# Mutation series of an antibody Fv against RelE

The target is the bacterial addiction module toxin RelE.

Target sequence: MQRRGELLPRARKDLEALPLSIQDQIIAKIELLRDFPELGPAMVDAFQGYRAILAAKNSYRVVYRILADDLVEVAYIRQCARQTRLRLVRGKE

Starting Fv (each chain numbered sequentially, with H: for heavy, L: for light and no prefix for the target): VH: EVQLVQSGAEVKKPGESLKISCKGSGYSISLYYIAWVRQMPGKGLEWMGMIRTSSSTTRYSPSFQGQVTISADKSITTAYLQWSSLKASDTAMYYCARDDFVLNRSLDYWGQGTLVTVSS VL: DIVMTQTPLSSPVTLGQPASISCRSSQSKNPEIFKAFLSWLQQRPGQPPRLLIYKASNRESGVPDRFSGSGAGTDFTLKISRVEAEDVGVYYCMQSLKSPPTFGGGTKVEIK

Computed backbone of the complex, before any changes:
Amino acid sequence: MQRRGELLPRARKDLEALPLSIQDQIIAKIELLRDFPELGPAMVDAFQGYRAILAAKNSYRVVYRILADDLVEVAYIRQCARQTRLRLVRGKE
Amino acid sequence: EVQLVQSGAEVKKPGESLKISCKGSGYSISLYYIAWVRQMPGKGLEWMGMIRTSSSTTRYSPSFQGQVTISADKSITTAYLQWSSLKASDTAMYYCARDDFVLNRSLDYWGQGTLVTVSS
Amino acid sequence: DIVMTQTPLSSPVTLGQPASISCRSSQSKNPEIFKAFLSWLQQRPGQPPRLLIYKASNRESGVPDRFSGSGAGTDFTLKISRVEAEDVGVYYCMQSLKSPPTFGGGTKVEIK
Repeated sequence: MQRRGELLPRARKDLEALPLSIQDQIIAKIELLRDFPELGPAMVDAFQGYRAILAAKNSYRVVYRILADDLVEVAYIRQCARQTRLRLVRGKE
Repeated sequence: EVQLVQSGAEVKKPGESLKISCKGSGYSISLYYIAWVRQMPGKGLEWMGMIRTSSSTTRYSPSFQGQVTISADKSITTAYLQWSSLKASDTAMYYCARDDFVLNRSLDYWGQGTLVTVSS
Repeated sequence: DIVMTQTPLSSPVTLGQPASISCRSSQSKNPEIFKAFLSWLQQRPGQPPRLLIYKASNRESGVPDRFSGSGAGTDFTLKISRVEAEDVGVYYCMQSLKSPPTFGGGTKVEIK
């Protein structure tokens, strides 16, 4: 309740293209990030400054960043490479 | 088209309970909250709280926490505002409005309002 | 809570003349971020409020171009270039960056 989340246009389009039940699961994770913005491990290289967290039974990756005024900004949402994969993205850190 | 339709006006006595409703239609329910806004007679607007009807995730203004209950029935895309014991000072117009979860276009569509009158 | 202060409280205007309404926030640490969550609402007599301007300067669909919003930092302005009879009502600024969202006290625009 202390933070407002924002989805960039790409992230909103990504989310809107998904089934409603998957949308609900991803939005629930984004709401959790508003309370605990550092839950997703930091990304590296071309995505420096961004974080990622898994959602919808680890089927989707939510890529976001924390802005200076405690705003969580979601940049995009991607389906994981394989739906049976259960490991976290943060293994590269 | 987006619509928010509220229940009709209410005339109540102090101490009575009340539950008013706001039914949303014409939009993707997972992307939005329904907020409740109070307007006391001749006064400005006060944000009371909000609920995402698809998940029942609820947030309250500190001024209204514990004073009202906000709830939802996602099967009919309806949000509720409820008092267990009304006071004369609860006399006001109550609006519901849609809050875009993910855009900075808060309160973009409004219901018609529900007038609640609490008097002896 | 962020306090939103509007001036004037009342703005009587001759038909066809401009009106200007000011809104000031009590705090903004990040002016460019705060601006993105600053809105203006119009409430005509006997009607619910409606969204007029979002992101400080973007008109909502169906809002005439005589309405314009501007501002930065803690200071924001709504202008009506030529007031028409249908513009009578109360105008509110609103911030939705920090919970709870808060409204200005309102500015009544009326024809004199």

Every structure here is predicted, and every outcome is inferred from those models rather than measured.

Step 1. The mutation is L: leucine 97 to asparagine, in CDR-L3, where the leucine only grazes target Arg4 and Asp69. The variant scores level with the start, which remains the best design so far. The pose shifts, and L:Asn97 brushes Gln2 and Arg3 instead. Neither side chain appears engaged enough to matter in this setting.

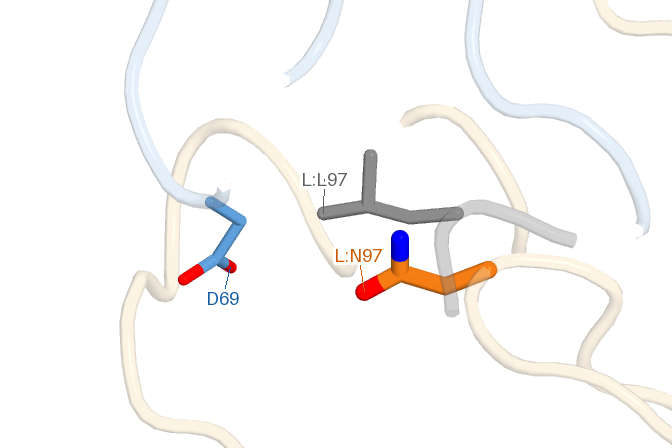
L: leucine 97 to asparagine beside target Asp69, with the old side chain in gray, the new in orange and the target in blue. Dashes in these pictures mark polar contacts in a single prediction; a bond that most other predictions lack is treated as absent in the text.

Step 2. In CDR-H1, H: leucine 31 to phenylalanine replaces a residue resting against target Leu15 and Glu16. This scores about the same as the start and is not kept. The ring retains both contacts and also reaches Arg12 and Ile27, so touching more of this helical surface is apparently not enough.

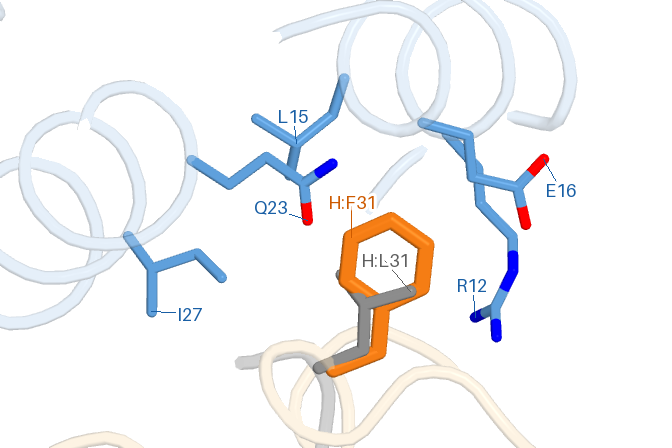
H: leucine 31 to phenylalanine, with target Arg12, Leu15, Glu16, Gln23 and Ile27.

Step 3. H: valine 102 to leucine alters a CDR-H3 residue that lies against target Leu7 and Arg12 and shares a backbone hydrogen bond with Leu7. It scores above the start and becomes the best design so far. H:Leu102 contacts Gly5 and Leu7 without that bond, while H:Ser28 gains a hydrogen bond to Glu16. The longer hydrophobic side chain may fill the space beside Leu7 better.

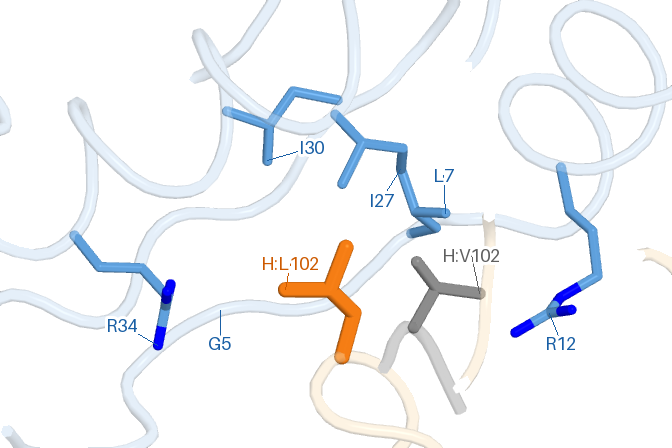
H: valine 102 to leucine among target Gly5, Leu7, Arg12, Ile27, Ile30 and Arg34.

Step 4. H: leucine 103 to glycine removes the neighboring side chain, which has no consistent target contact in the best design so far. The result scores above that design and is carried forward. H:Gly103 only skims Arg4, but H:Asp99 gains a salt bridge and H:Asp100 a backbone hydrogen bond to that arginine, and H:Phe101 reaches Leu7. Less bulk and more backbone freedom probably let the loop settle against the target strand.

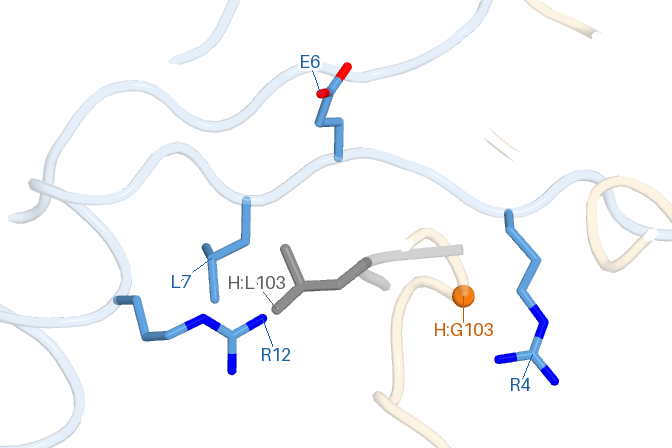
H: leucine 103 to glycine, with target Arg4, Glu6, Leu7 and Arg12.

Step 5. H: phenylalanine 101 to isoleucine is paired with H: leucine 102 to valine. The ring touches target Leu7, Ile27, Ile30 and Glu31; the leucine touches Gly5, Glu6, Leu7 and Ile30, with a backbone hydrogen bond to Gly5. The pair scores far below the best design so far and is dropped. H:Ile101 keeps only Ile27 and adds a backbone hydrogen bond to Arg34, while H:Val102 reaches Arg34 but loses Ile30 and the Gly5 bond. Smaller, beta-branched residues likely underfill this hydrophobic patch, though their shares of the loss are unresolved.

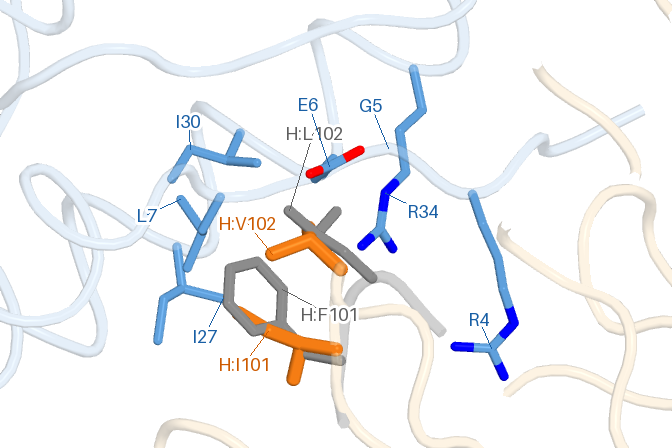
H: phenylalanine 101 to isoleucine and H: leucine 102 to valine, near target Gly5, Leu7, Ile27, Ile30 and Arg34.

Step 6. H: serine 30 to arginine, in CDR-H1, comes with L: alanine 36 to arginine, in CDR-L1. The serine hydrogen-bonds to target Gln23, and the alanine has no regular partner. Scoring far above the best design so far, this variant takes its place. The pose shifts: H:Arg30 lies along Leu20, Gln23 and Ile27 and forms a salt bridge with Asp24, while L:Arg36 pairs with Glu6 and Glu73. CDR-H3 also gains backbone hydrogen bonds to Arg4 and Leu7. Complementing two acidic patches plausibly explains the gain, but this step cannot divide the credit.

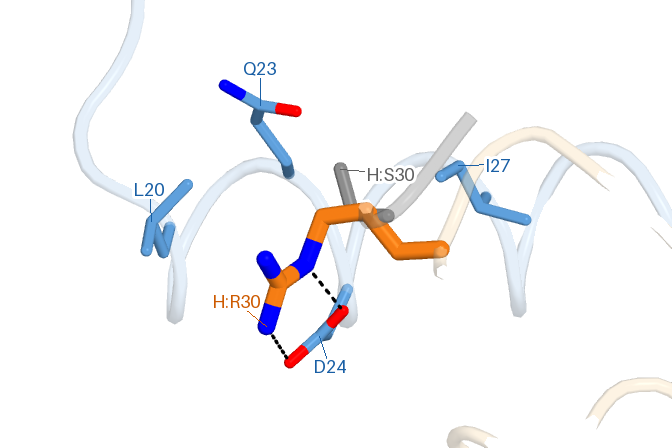
H: serine 30 to arginine, with target Leu20, Gln23, Asp24 and Ile27.

Step 7. H: glycine 103 to phenylalanine changes a residue that now makes a backbone hydrogen bond to target Arg4. It scores far below the best design so far, so glycine stays. H:Phe103 leans on Arg12, the bond is gone, and H:Leu102 loses Gly5. Together with step 4, this suggests that bulk here keeps the loop from seating on the strand.

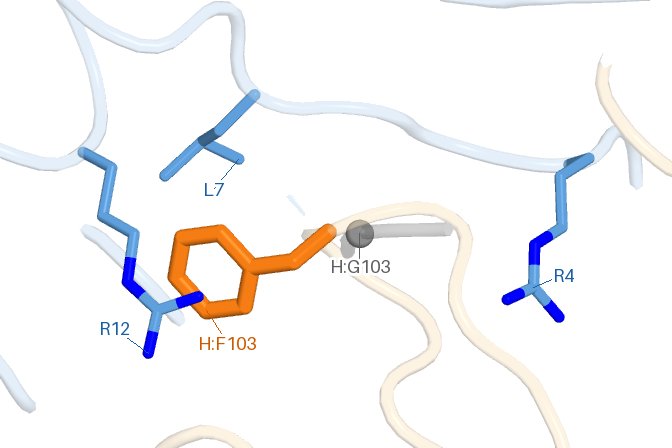
H: glycine 103 to phenylalanine near target Arg4, Leu7 and Arg12.

Step 8. The mutations are L: arginine 36 to lysine and L: leucine 97 to glutamine. The arginine bridges target Glu6 and Glu73, and the leucine now rests on Arg4 and Asp70. Together they score below the best design so far and are set aside. L:Lys36 pairs with Glu6 alone, and L:Gln97 trades the packing for a backbone hydrogen bond to Arg4. Lysine may span two carboxylates less well than arginine's broad guanidinium group, but either mutation could be responsible.

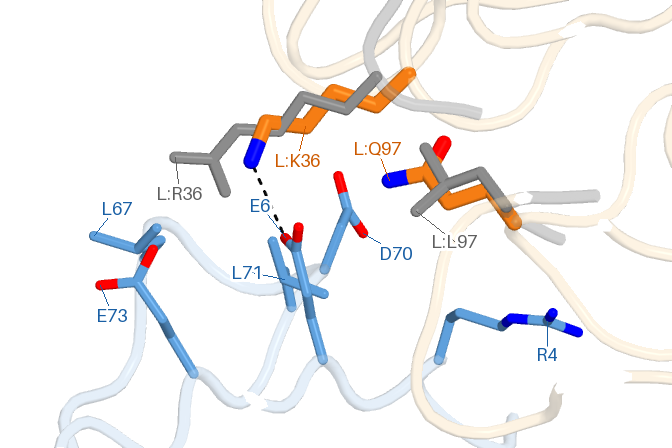
L: arginine 36 to lysine and L: leucine 97 to glutamine, near target Arg4, Glu6, Asp70 and Glu73.

Step 9. H: tyrosine 32 to aspartate replaces a CDR-H1 ring in faint contact with target Arg12. The variant scores far below the best design so far and is discarded. H:Asp32 finds no lasting partner, despite the nearby positive charge. Direct contacts do not explain so large a loss; the tyrosine may support the shape of the binding loops.

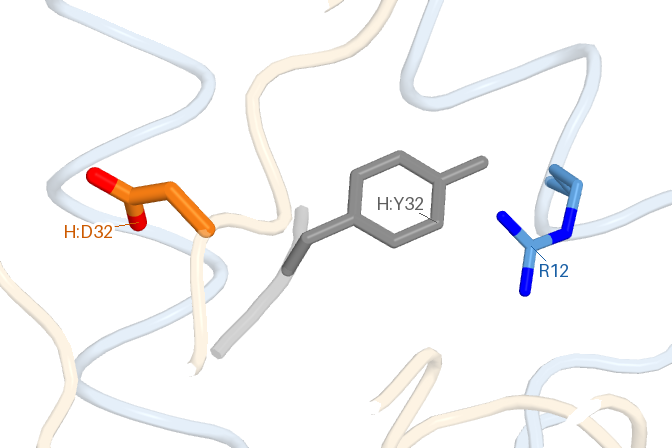
H: tyrosine 32 to aspartate beside target Arg12.

Step 10. L: leucine 97 to asparagine is tried again, this time with the leucine seated against target Arg4 and Asp70. It scores far below the best design so far, and leucine is retained. L:Asn97 makes only glancing contact with either residue. The contrast with step 1 suggests that a shorter, polar side chain becomes costly once the pose gives this position packing to lose.

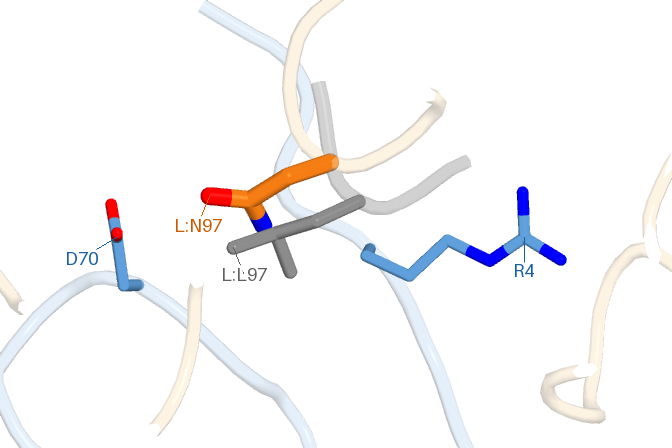
L: leucine 97 to asparagine, with target Arg4 and Asp70.

Step 11. H: tyrosine 32 to arginine revisits the ring that grazes target Arg12. This one scores below the best design so far and is not adopted. H:Arg32 sits close to Arg12, where like charges may repel. Since aspartate also fares poorly, loss of the tyrosine itself is the likelier common cause.

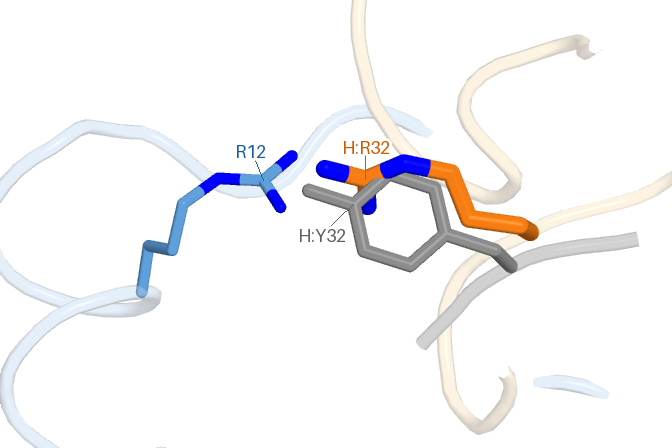
H: tyrosine 32 to arginine beside target Arg12.

Step 12. L: arginine 36 to aspartate reverses the charge that pairs with target Glu6 and Glu73. The design scores far below the best so far, and arginine stays. L:Asp36 loses both salt bridges and holds no other stable contact. As a single mutation, it supports the inference that this acidic patch favors a long, positive partner.

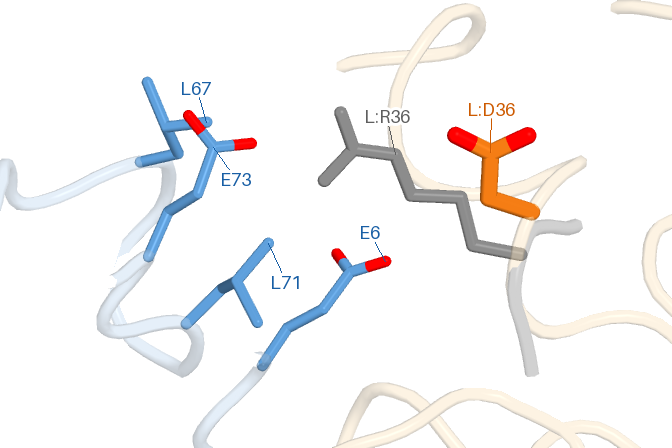
L: arginine 36 to aspartate, with target Glu6, Leu67, Leu71 and Glu73.

Step 13. L: asparagine 30 to leucine and L: arginine 36 to tyrosine are combined in CDR-L1. The asparagine hydrogen-bonds to target Asp70, and the arginine engages Glu6 and Glu73. The combination scores far below the best design so far and is dropped. Neither new residue stays in contact with the target, and the pose shifts. Step 12 makes the lost salt bridges a likely cause, although the leucine's effect is not isolated.

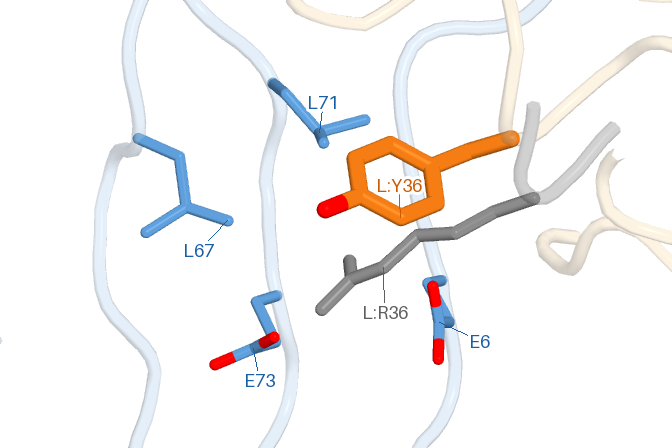
L: arginine 36 to tyrosine, with target Glu6, Leu67, Leu71 and Glu73.

Step 14. H: arginine 30 to glycine removes the side chain that runs along target Leu20, Gln23 and Ile27 and pairs with Asp24. It scores below the best design so far and is not kept. H:Gly30 scarcely reaches the helix, suggesting that the arginine contributes through its packing, its charge or both. H:Arg52 takes up a salt bridge to Asp24, which may cushion the loss.

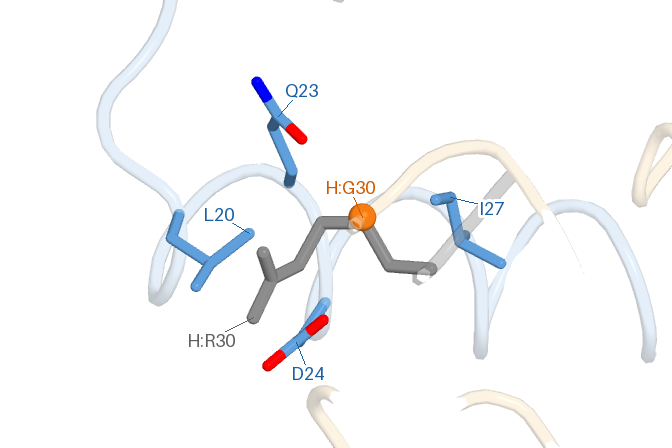
H: arginine 30 to glycine, with target Leu20, Gln23, Asp24 and Ile27.

Step 15. H: isoleucine 29 to valine shortens a CDR-H1 residue with no persistent target contact. The variant scores on a par with the best design so far, which stands. H:Val29 also stays clear of the target, and the loop presumably tolerates so conservative a change.

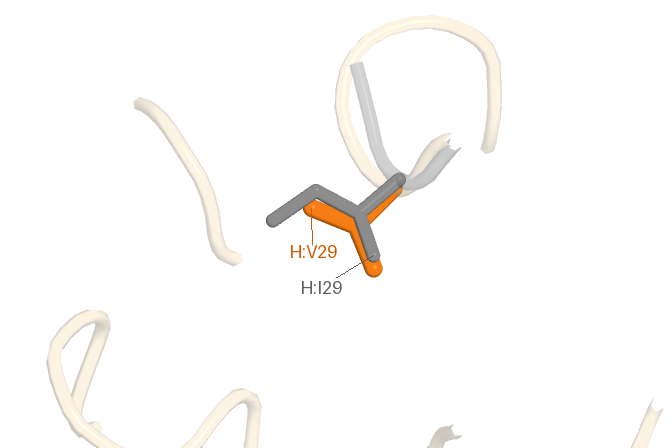
H: isoleucine 29 to valine, with no target residue near enough to draw.

Step 16. L: asparagine 30 to histidine changes the CDR-L1 residue that hydrogen-bonds to target Asp70. It scores about even with the best design so far, so asparagine remains. L:His30 rests against Ala68 instead. Either the hydrogen bond matters little or the new contact makes up for it.

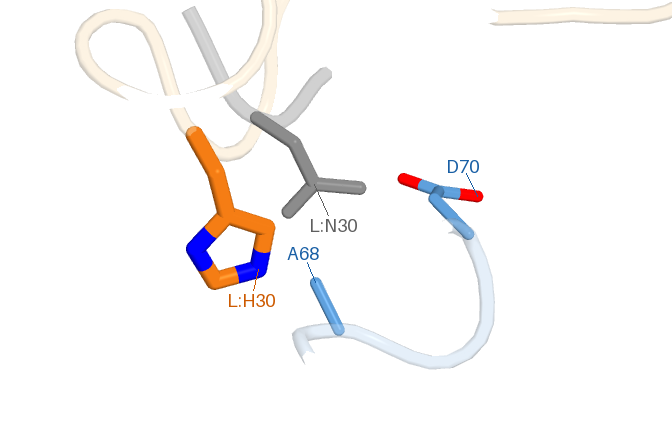
L: asparagine 30 to histidine near target Ala68 and Asp70.

Step 17. H: arginine 59 to glutamine, in CDR-H2, accompanies L: phenylalanine 37 to asparagine, in CDR-L1. The arginine touches and hydrogen-bonds to target Gln2, while the ring lies against Arg4, Glu6 and Leu71. The pair scores far below the best design so far and is rejected. H:Gln59 merely brushes Arg3 and Arg34, and L:Asn37 hardly meets Arg4. The cost may come from the lost aromatic packing, the lost Gln2 contact or both.

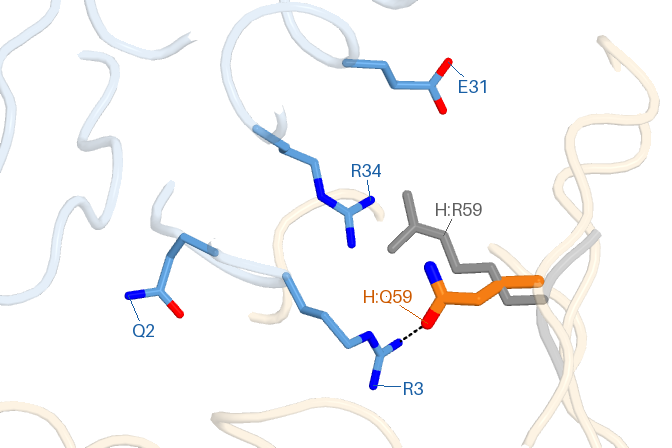
H: arginine 59 to glutamine, with target Gln2, Arg3, Glu31 and Arg34.

The best design overall is that of step 6, which scores far above the start and has a confidently predicted interface. It carries H: serine 30 to arginine, H: valine 102 to leucine, H: leucine 103 to glycine and L: alanine 36 to arginine.

Final sequence: VH: EVQLVQSGAEVKKPGESLKISCKGSGYSIRLYYIAWVRQMPGKGLEWMGMIRTSSSTTRYSPSFQGQVTISADKSITTAYLQWSSLKASDTAMYYCARDDFLGNRSLDYWGQGTLVTVSS VL: DIVMTQTPLSSPVTLGQPASISCRSSQSKNPEIFKRFLSWLQQRPGQPPRLLIYKASNRESGVPDRFSGSGAGTDFTLKISRVEAEDVGVYYCMQSLKSPPTFGGGTKVEIK

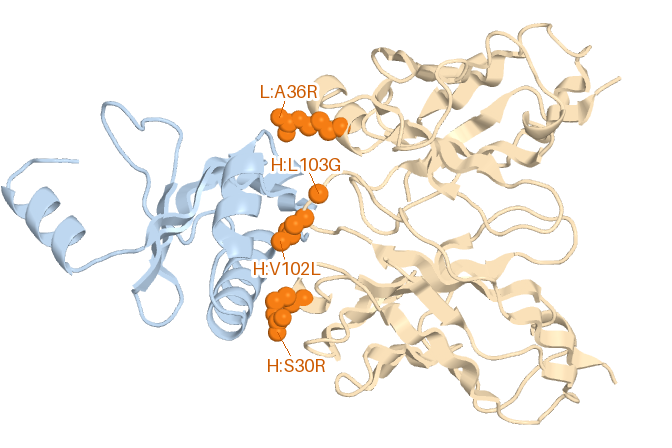
The final complex, with the target in pale blue, the binder in pale orange and side chains that differ from the start as orange spheres.

Against RelE, the predictions favor a CDR-H3 that lies close along the target strand from Arg4 to Leu7, held by backbone hydrogen bonds. That loop does best with large hydrophobic residues at H:Phe101 and H:Leu102 followed by the small, flexible H:Gly103, while H:Asp100 pairs with Arg12. Around it, arginines suit the two acidic patches: L:Arg36 at Glu6 and Glu73, and H:Arg30 at Asp24. The models also favor hydrophobic packing by L:Leu97 and keeping H:Tyr32, despite its slight contact. L:Phe37 and H:Arg59 appear worth retaining, though they are tested only together. For predicted binding, avoid bulk at H:103, shrinking H:101 and H:102 together, a charge of either sign at H:32, a short polar residue at L:97, and removing or reversing the positive charges that face the acidic patches.